Side-chain requirements of a nanobody directed at a PD(D/E)XK endonuclease domain

The target was a PD(D/E)XK endonuclease domain-containing protein, with the sequence: MIYHDRGAASELFAASQFAGRGYQVYFPAMTQSKSDFIAEVDGVLKKVQVKTGCRFNPKYPHLLQIRLGGCGRTRYSKGYFDLLVIVKGTRMWVIPTDVVDITQCSMSFATENVSGRKLKVDLTQYEWRTQWPRL

The starting nanobody, numbered sequentially along its chain, was: QVQLQESGGGLVQPGGSLRLSCAASGSISTPDLMGWYRQVPGKERELVATIASDGTAFFADSARGRFTISRGNAKNTVYLQMNNLKPEDTAVYYCWSFTLGRGFTFTWGQGTQVTVSS

Folding the sequences together gives this model.
Amino acid sequence: MIYHDRGAASELFAASQFAGRGYQVYFPAMTQSKSDFIAEVDGVLKKVQVKTGCRFNPKYPHLLQIRLGGCGRTRYSKGYFDLLVIVKGTRMWVIPTDVVDITQCSMSFATENVSGRKLKVDLTQYEWRTQWPRL
Amino acid sequence: QVQLQESGGGLVQPGGSLRLSCAASGSISTPDLMGWYRQVPGKERELVATIASDGTAFFADSARGRFTISRGNAKNTVYLQMNNLKPEDTAVYYCWSFTLGRGFTFTWGQGTQVTVSS
């Protein structure tokens, strides 16, 4: 099954999850990027970057990988965005960028702690719980 | 203001099928996403499926292979076809929609009961 080989659907999905929790979501009126948005969380504007998680290591089916700005044409610096959002299926994780290095080329992370190694970001504490409706 | 109207719930035997429908009205633009979540009393809500206006769909693992999601011709209606229903599928099913624009709109339906029982 192909999980949105384009990031636009993941970005739309992430924005809907923020909106569903009652956060205001803002999109640029004109943009070269079709996907990034700003969320107002508890009165603070947060720049959000969305990435689609990929499984590609068959030995570790609970690992996801994403590409970040270090590999490509857009270089990420510290503070380039505030929240890294990873989407896989109907699951989503929201990670503050002060706990990850967004300047690297790619990042691997675990959706479960199965090996005890601490070389990866543990996503279990960052998983977005769908609590719709919050009202 | 957008309103969502669900229909199609009911009582069905295990192995049976139901088709849920949800129509969005009161909006001047087509919802960018529509979808379904469900809630079993005493449990957290589960996102079941979503579909974008271009037909791209996301499914929870519990629904994959048994449920399909589609949008109507005008794309303001969403359908959830549920096949091979199991007692675990018993829940209130809620439609939701999300529309981008000059102010996004996120809207919930009132819910429709699905009961899978002998």

All structures and binding effects described here were predicted by computation rather than measured.

The first step changed the binder's Leu33 to Tyr in CDR1, with Phe98 to Tyr and Leu100 to Phe in CDR3, and the predicted effect on binding was strongly unfavorable. All three original residues had touched the target's Leu12, but the variant had no dependable bound arrangement. Larger side chains may have crowded this patch, although no single mutation could be blamed.

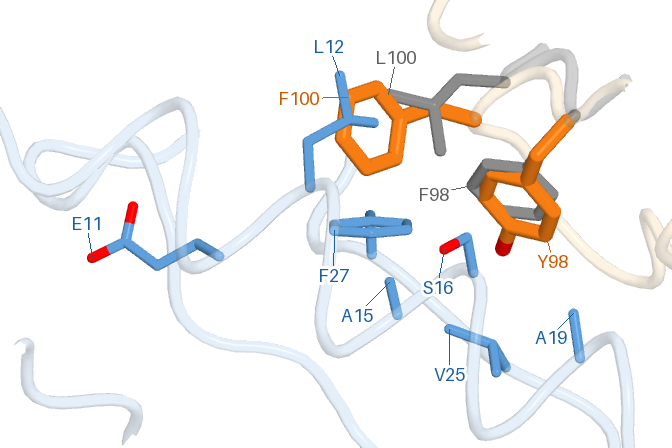
Phe98 to Tyr and Leu100 to Phe, overlaid on the earlier pose near target Leu12, Ser16 and Phe27, with old side chains gray, new ones orange and target residues blue. In every panel, a dashed line is a polar contact in that particular model; a bond that most other predictions lack is treated as absent in the text.

The variant combining Leu33 to Phe, Phe98 to Leu and Phe104 to Leu fell far short of the current lead, still the starting design, in predicted binding. Phe98 had rested on the target's helical Leu12, Ser16 and Ala19, and Phe104 on its Val25. The variant could not be placed reliably, so keeping these positions hydrophobic appeared insufficient.

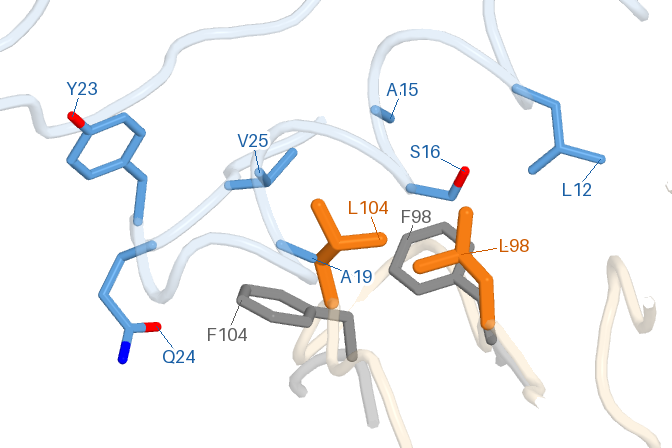
Phe104 to Leu and Phe98 to Leu, overlaid on the earlier pose beside target Ser16, Ala19 and Val25.

Following Leu33 to Phe and Trp96 to Phe, the binder was expected to hold the target much less tightly. Trp96, at the base of CDR3, had met the target's Ser16 and Trp132, and no credible complex emerged for the variant. Either the smaller ring at 96 or the added bulk at 33 could have been responsible.

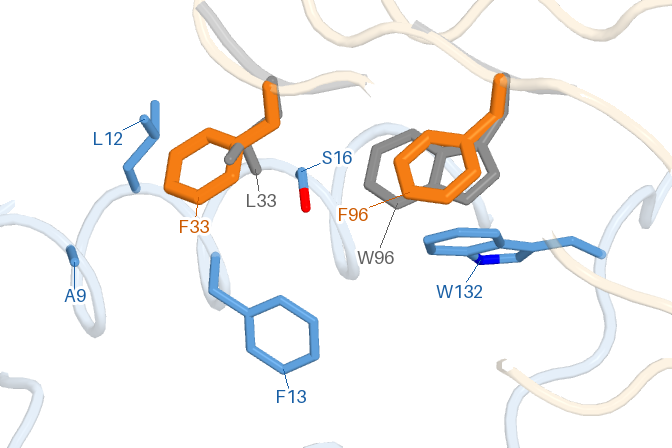
Leu33 to Phe and Trp96 to Phe, overlaid on the earlier pose near target Leu12, Ser16 and Trp132.

Phe58 to Tyr, Phe98 to Ile and Phe106 to His were evaluated together, and the prediction was strongly unfavorable. In CDR2, Phe58 had lain against the target's Ala9, Ser10, Phe13, Val87 and Gly89, while Phe106 in CDR3 covered Ser16, Ala19, Gly20 and Trp132. The variant's position was unresolved. Polar groups may have been costly on these largely nonpolar surfaces, but their effect was inseparable from the change at 98.

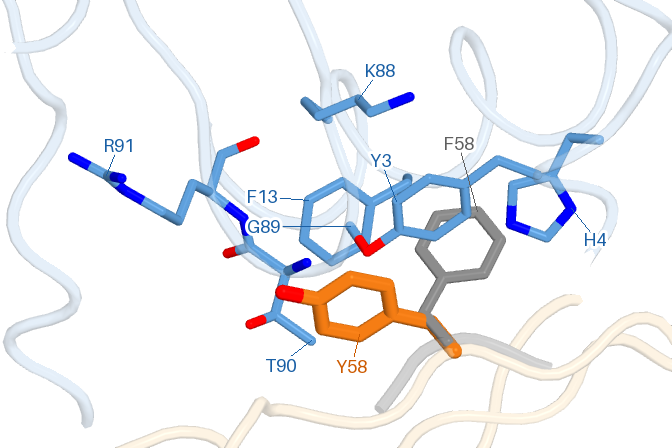
Phe58 to Tyr, overlaid on the earlier pose beside target Phe13, Gly89 and Thr90.

For Phe98 to Leu alone, the computed effect was strongly unfavorable. Where the ring had spanned the target's Leu12, Ser16 and Ala19, leucine left the binder without a well-defined pose. A smaller, branched side chain probably could not reproduce the fit of a flat ring against this helix.

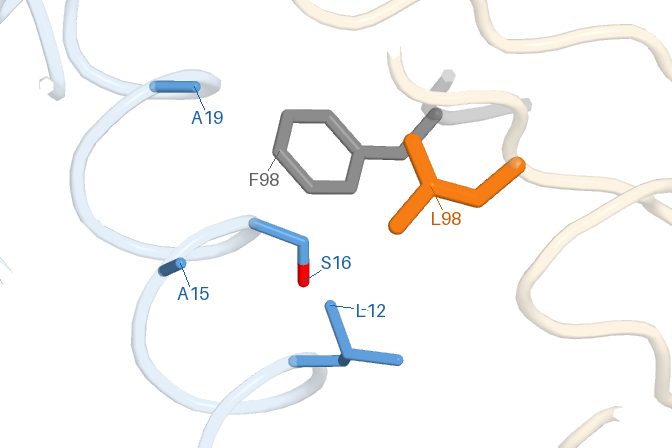
Phe98 to Leu, with target Leu12, Ala15, Ser16 and Ala19.

The Phe104 to Pro variant outperformed the current lead in predicted binding and replaced it. This CDR3 position exchanged its contact with the target's Val25 for one with Ala19. Proline restricts the backbone and may have steadied the loop against the helix, although the contacts alone did not establish this.

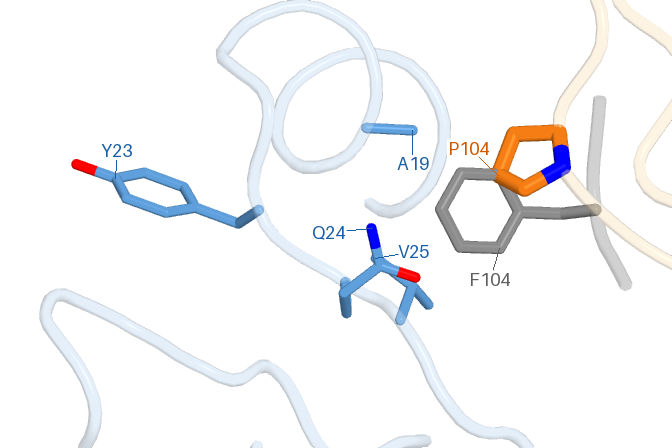
Phe104 to Pro, near target Ala19 and Val25.

After Leu33 to Ala, Leu100 to Val and Pro104 to Tyr, the binder was predicted to bind less tightly than the current lead. Ala33 and Val100 still touched the target's Leu12 and Phe27, respectively. Tyr104 kept Ala19, reached Gln24 and Val25, and hydrogen-bonded to the backbone of Tyr23. Elsewhere, the binder's Tyr37 gained a hydrogen bond to target Gln17, while framework contacts with target Trp132 and Leu135 were lost. The new interactions apparently did not compensate for some combination of smaller side chains, lost contacts and a more flexible loop.

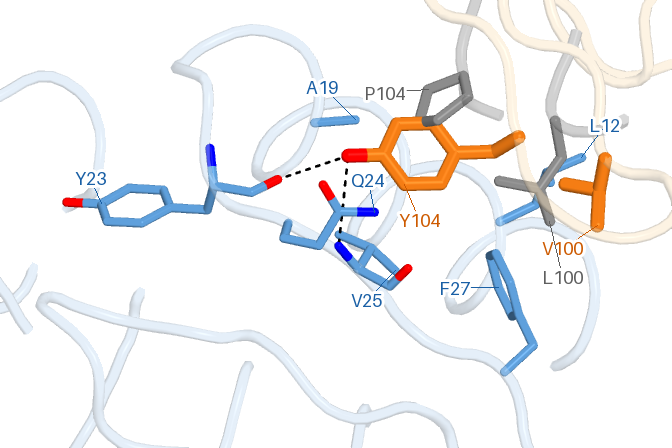
Pro104 to Tyr and Leu100 to Val, with target Ala19, Tyr23, Val25 and Phe27.

Thr56 to Arg was assessed in CDR2, and the predicted result was unfavorable. Arginine preserved threonine's contact with the target's Ala9 and also lay against its Arg6. Bringing two positive charges together may have outweighed the added packing.

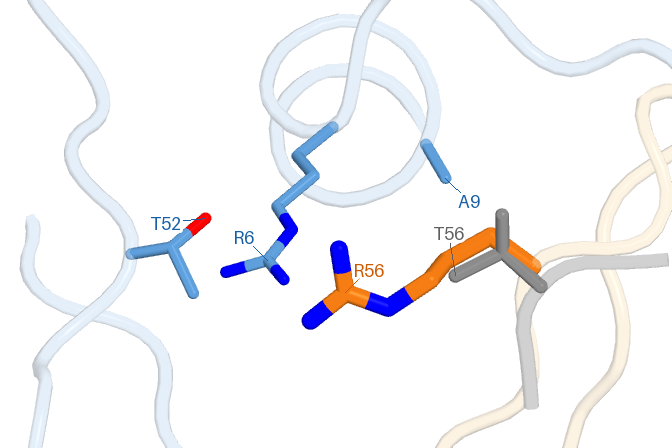
Thr56 to Arg, beside target Arg6 and Ala9.

The modelled effect of Phe98 to Tyr on its own was strongly unfavorable. Phe98 touched the target's Ser16 in the current lead, whereas the tyrosine variant yielded no trustworthy complex. Since only a hydroxyl had been added, the site seemed to demand more than an aromatic ring, perhaps lacking room or a partner for that group.

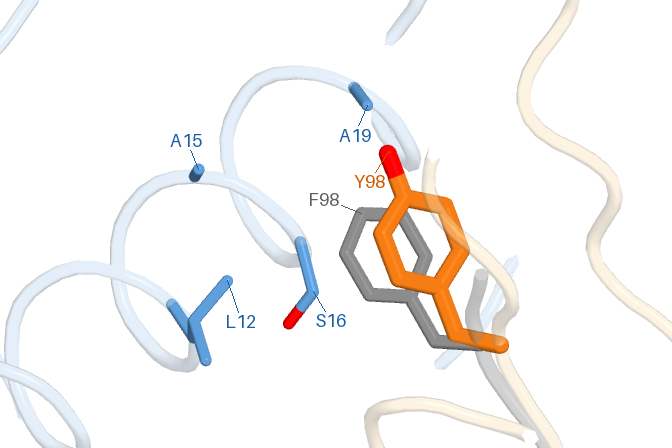
Phe98 to Tyr, overlaid on the earlier pose near target Ala15, Ser16 and Ala19.

With Leu33 to Met and Asp54 to Asn, predicted binding surpassed that of the current lead, and both mutations were carried forward. Met33 extended beyond the target's Leu12 to Phe13 and Ser16, while Asn54 in CDR2, like the aspartate before it, only grazed Asp5 and Ala9. The binder's Tyr37 also gained a hydrogen bond to target Gln17. Flexible methionine may have followed the helix surface better, and asparagine may have relieved repulsion from Asp5, but their contributions were not separated.

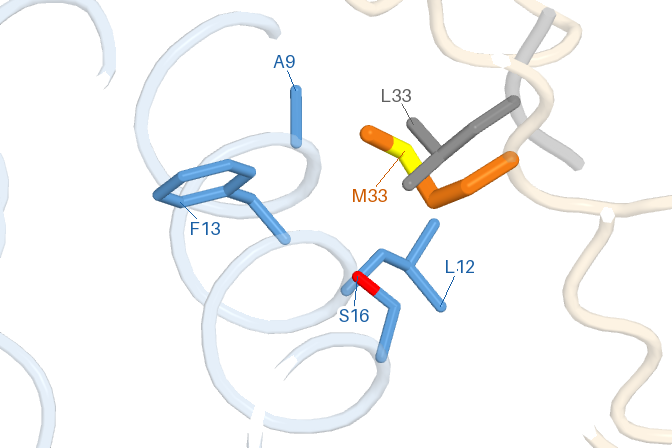
Leu33 to Met, against target Leu12, Phe13 and Ser16.

Following Thr56 to Val, Thr105 to Ala and Phe106 to Ile, the binder was expected to bind more tightly, and it became the current lead. Val56 met the target's Arg6 and Ala9, as threonine had in the preceding lead, but without a hydroxyl. Nearby, the binder's Ala52 settled against Ala9, and Asn54 hydrogen-bonded to the backbone of Asp5. In CDR3, Ala105 brushed target Ala19, where threonine had made no lasting contact, and Ile106 retained Ala19 and Gly20 while releasing Ser16. Met33 also lost Ser16, and some framework contacts disappeared. Closer seating of CDR2 was a plausible explanation, though the gain belonged to the three mutations jointly.

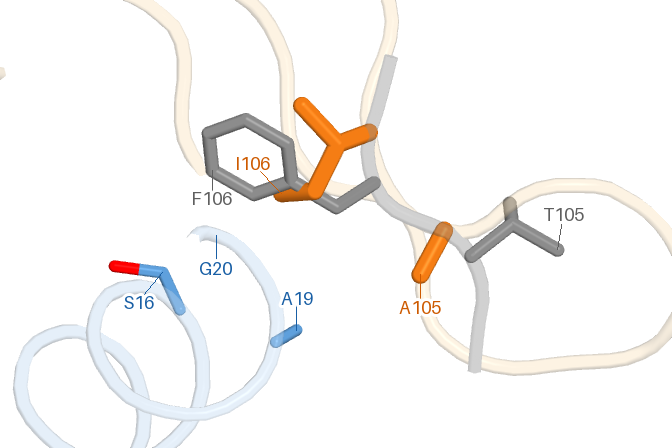
Phe106 to Ile and Thr105 to Ala, with target Ser16, Ala19 and Gly20.

Phe58 to Val and Ala105 to Leu were examined as a pair, and the computed verdict was strongly unfavorable. Val58 kept only the target's Gly89, abandoning Ala9, Ser10, Phe13 and Val87, and the backbone hydrogen bond between binder Phe59 and target Thr90 was lost. Leu105 made fuller contact with target Ala19. Emptying the site at 58 was the likelier cause, although a cost from leucine could not be excluded.

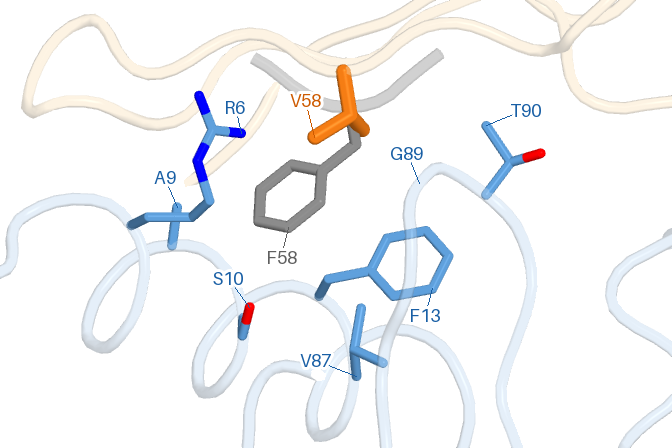
Phe58 to Val, among target Ala9, Ser10, Phe13, Val87 and Gly89.

Phe98 to Leu, now introduced into the current lead, had a strongly unfavorable predicted effect. Phenylalanine had covered the target's Ala15, Ser16 and Ala19, whereas leucine reached only Ser16. A new contact between binder Val56 and target Asp5 did not offset this, supporting the inference that the ring's breadth mattered.

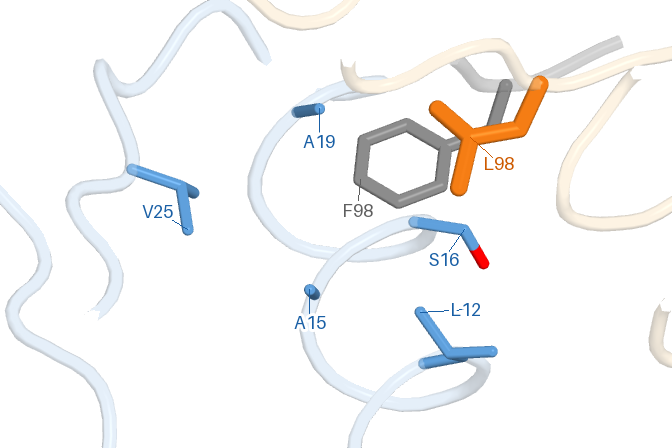
Phe98 to Leu, near target Ala15, Ser16 and Ala19.

The variant carrying Phe58 to Lys and Phe98 to Lys lagged far behind the current lead in modelled binding. The rings had occupied the target surfaces around Phe13 and Ser16, respectively, and without them no convincing pose was found. Lysine offered no flat face and would probably have buried charge at both sites.

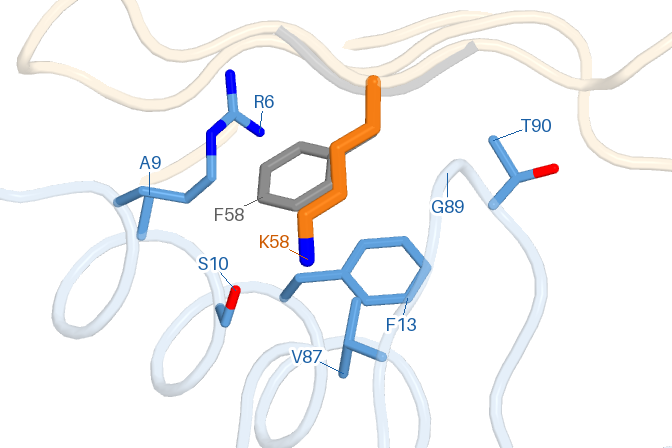
Phe58 to Lys, overlaid on the earlier pose near target Ala9, Phe13 and Val87.

After Asp32 to Asn, Asn54 to Asp and Phe98 to Leu, the binder was predicted to bind much less tightly. Asp32 in CDR1 had touched the target's Leu12, and Asn54 had bonded to the backbone of its Asp5, but the variant's placement was too uncertain to assign contacts. Leu98 had already been damaging alone, so little could be inferred about the other two mutations.

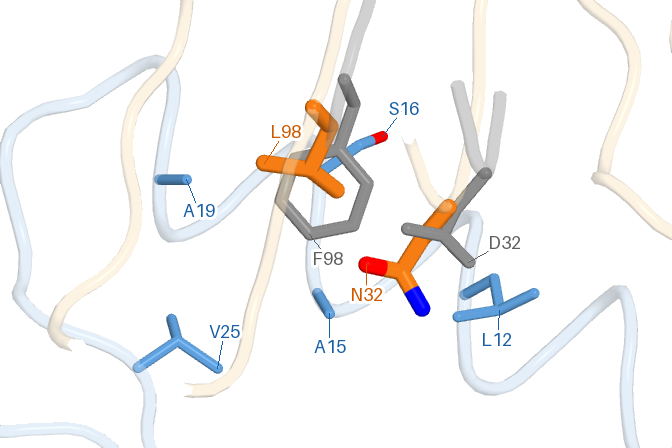
Phe98 to Leu and Asp32 to Asn, with target Leu12, Ser16 and Ala19.

The best design overall carried Leu33 to Met, Asp54 to Asn, Thr56 to Val, Phe104 to Pro, Thr105 to Ala and Phe106 to Ile. Its predicted binding was far better than that of the starting nanobody, and its interface was modelled with confidence.

Its sequence was: QVQLQESGGGLVQPGGSLRLSCAASGSISTPDMMGWYRQVPGKERELVATIASNGVAFFADSARGRFTISRGNAKNTVYLQMNNLKPEDTAVYYCWSFTLGRGPAITWGQGTQVTVSS

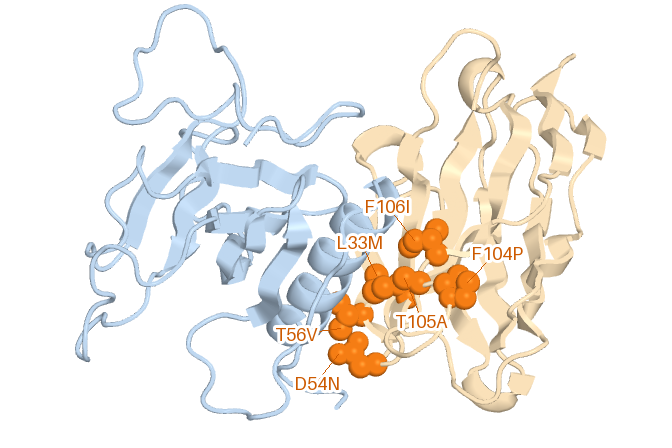
The whole final complex, with the target pale blue, the binder pale orange and side chains differing from the start as orange spheres.

Taken together, the predictions favored close, mostly nonpolar coverage of the target helix running from Arg6 to Gly20. The clearest requirement was phenylalanine at binder position 98, over target Ala15, Ser16 and Ala19, where neither leucine nor tyrosine could substitute. Phe58 appeared to be a second anchor, bridging the helix to target Val87 and Gly89, although it was never changed alone. Trp96 and Leu100 remained against target Ser16 and Phe27, with hydrogen bonds from Tyr37, Glu44 and the Phe59 backbone to target Gln17, Thr130 and Thr90, respectively.

Around this core, the predictions favored proline at 104 and, as parts of combined changes, flexible methionine at 33, neutral asparagine at 54 and aliphatic residues at 56, 105 and 106. They argued against positive charge beside the target's Arg6, against reshaping or adding polarity to either phenylalanine anchor and, more tentatively, against aromatic bulk at 33. Extra contacts at the margins did not by themselves improve predicted binding.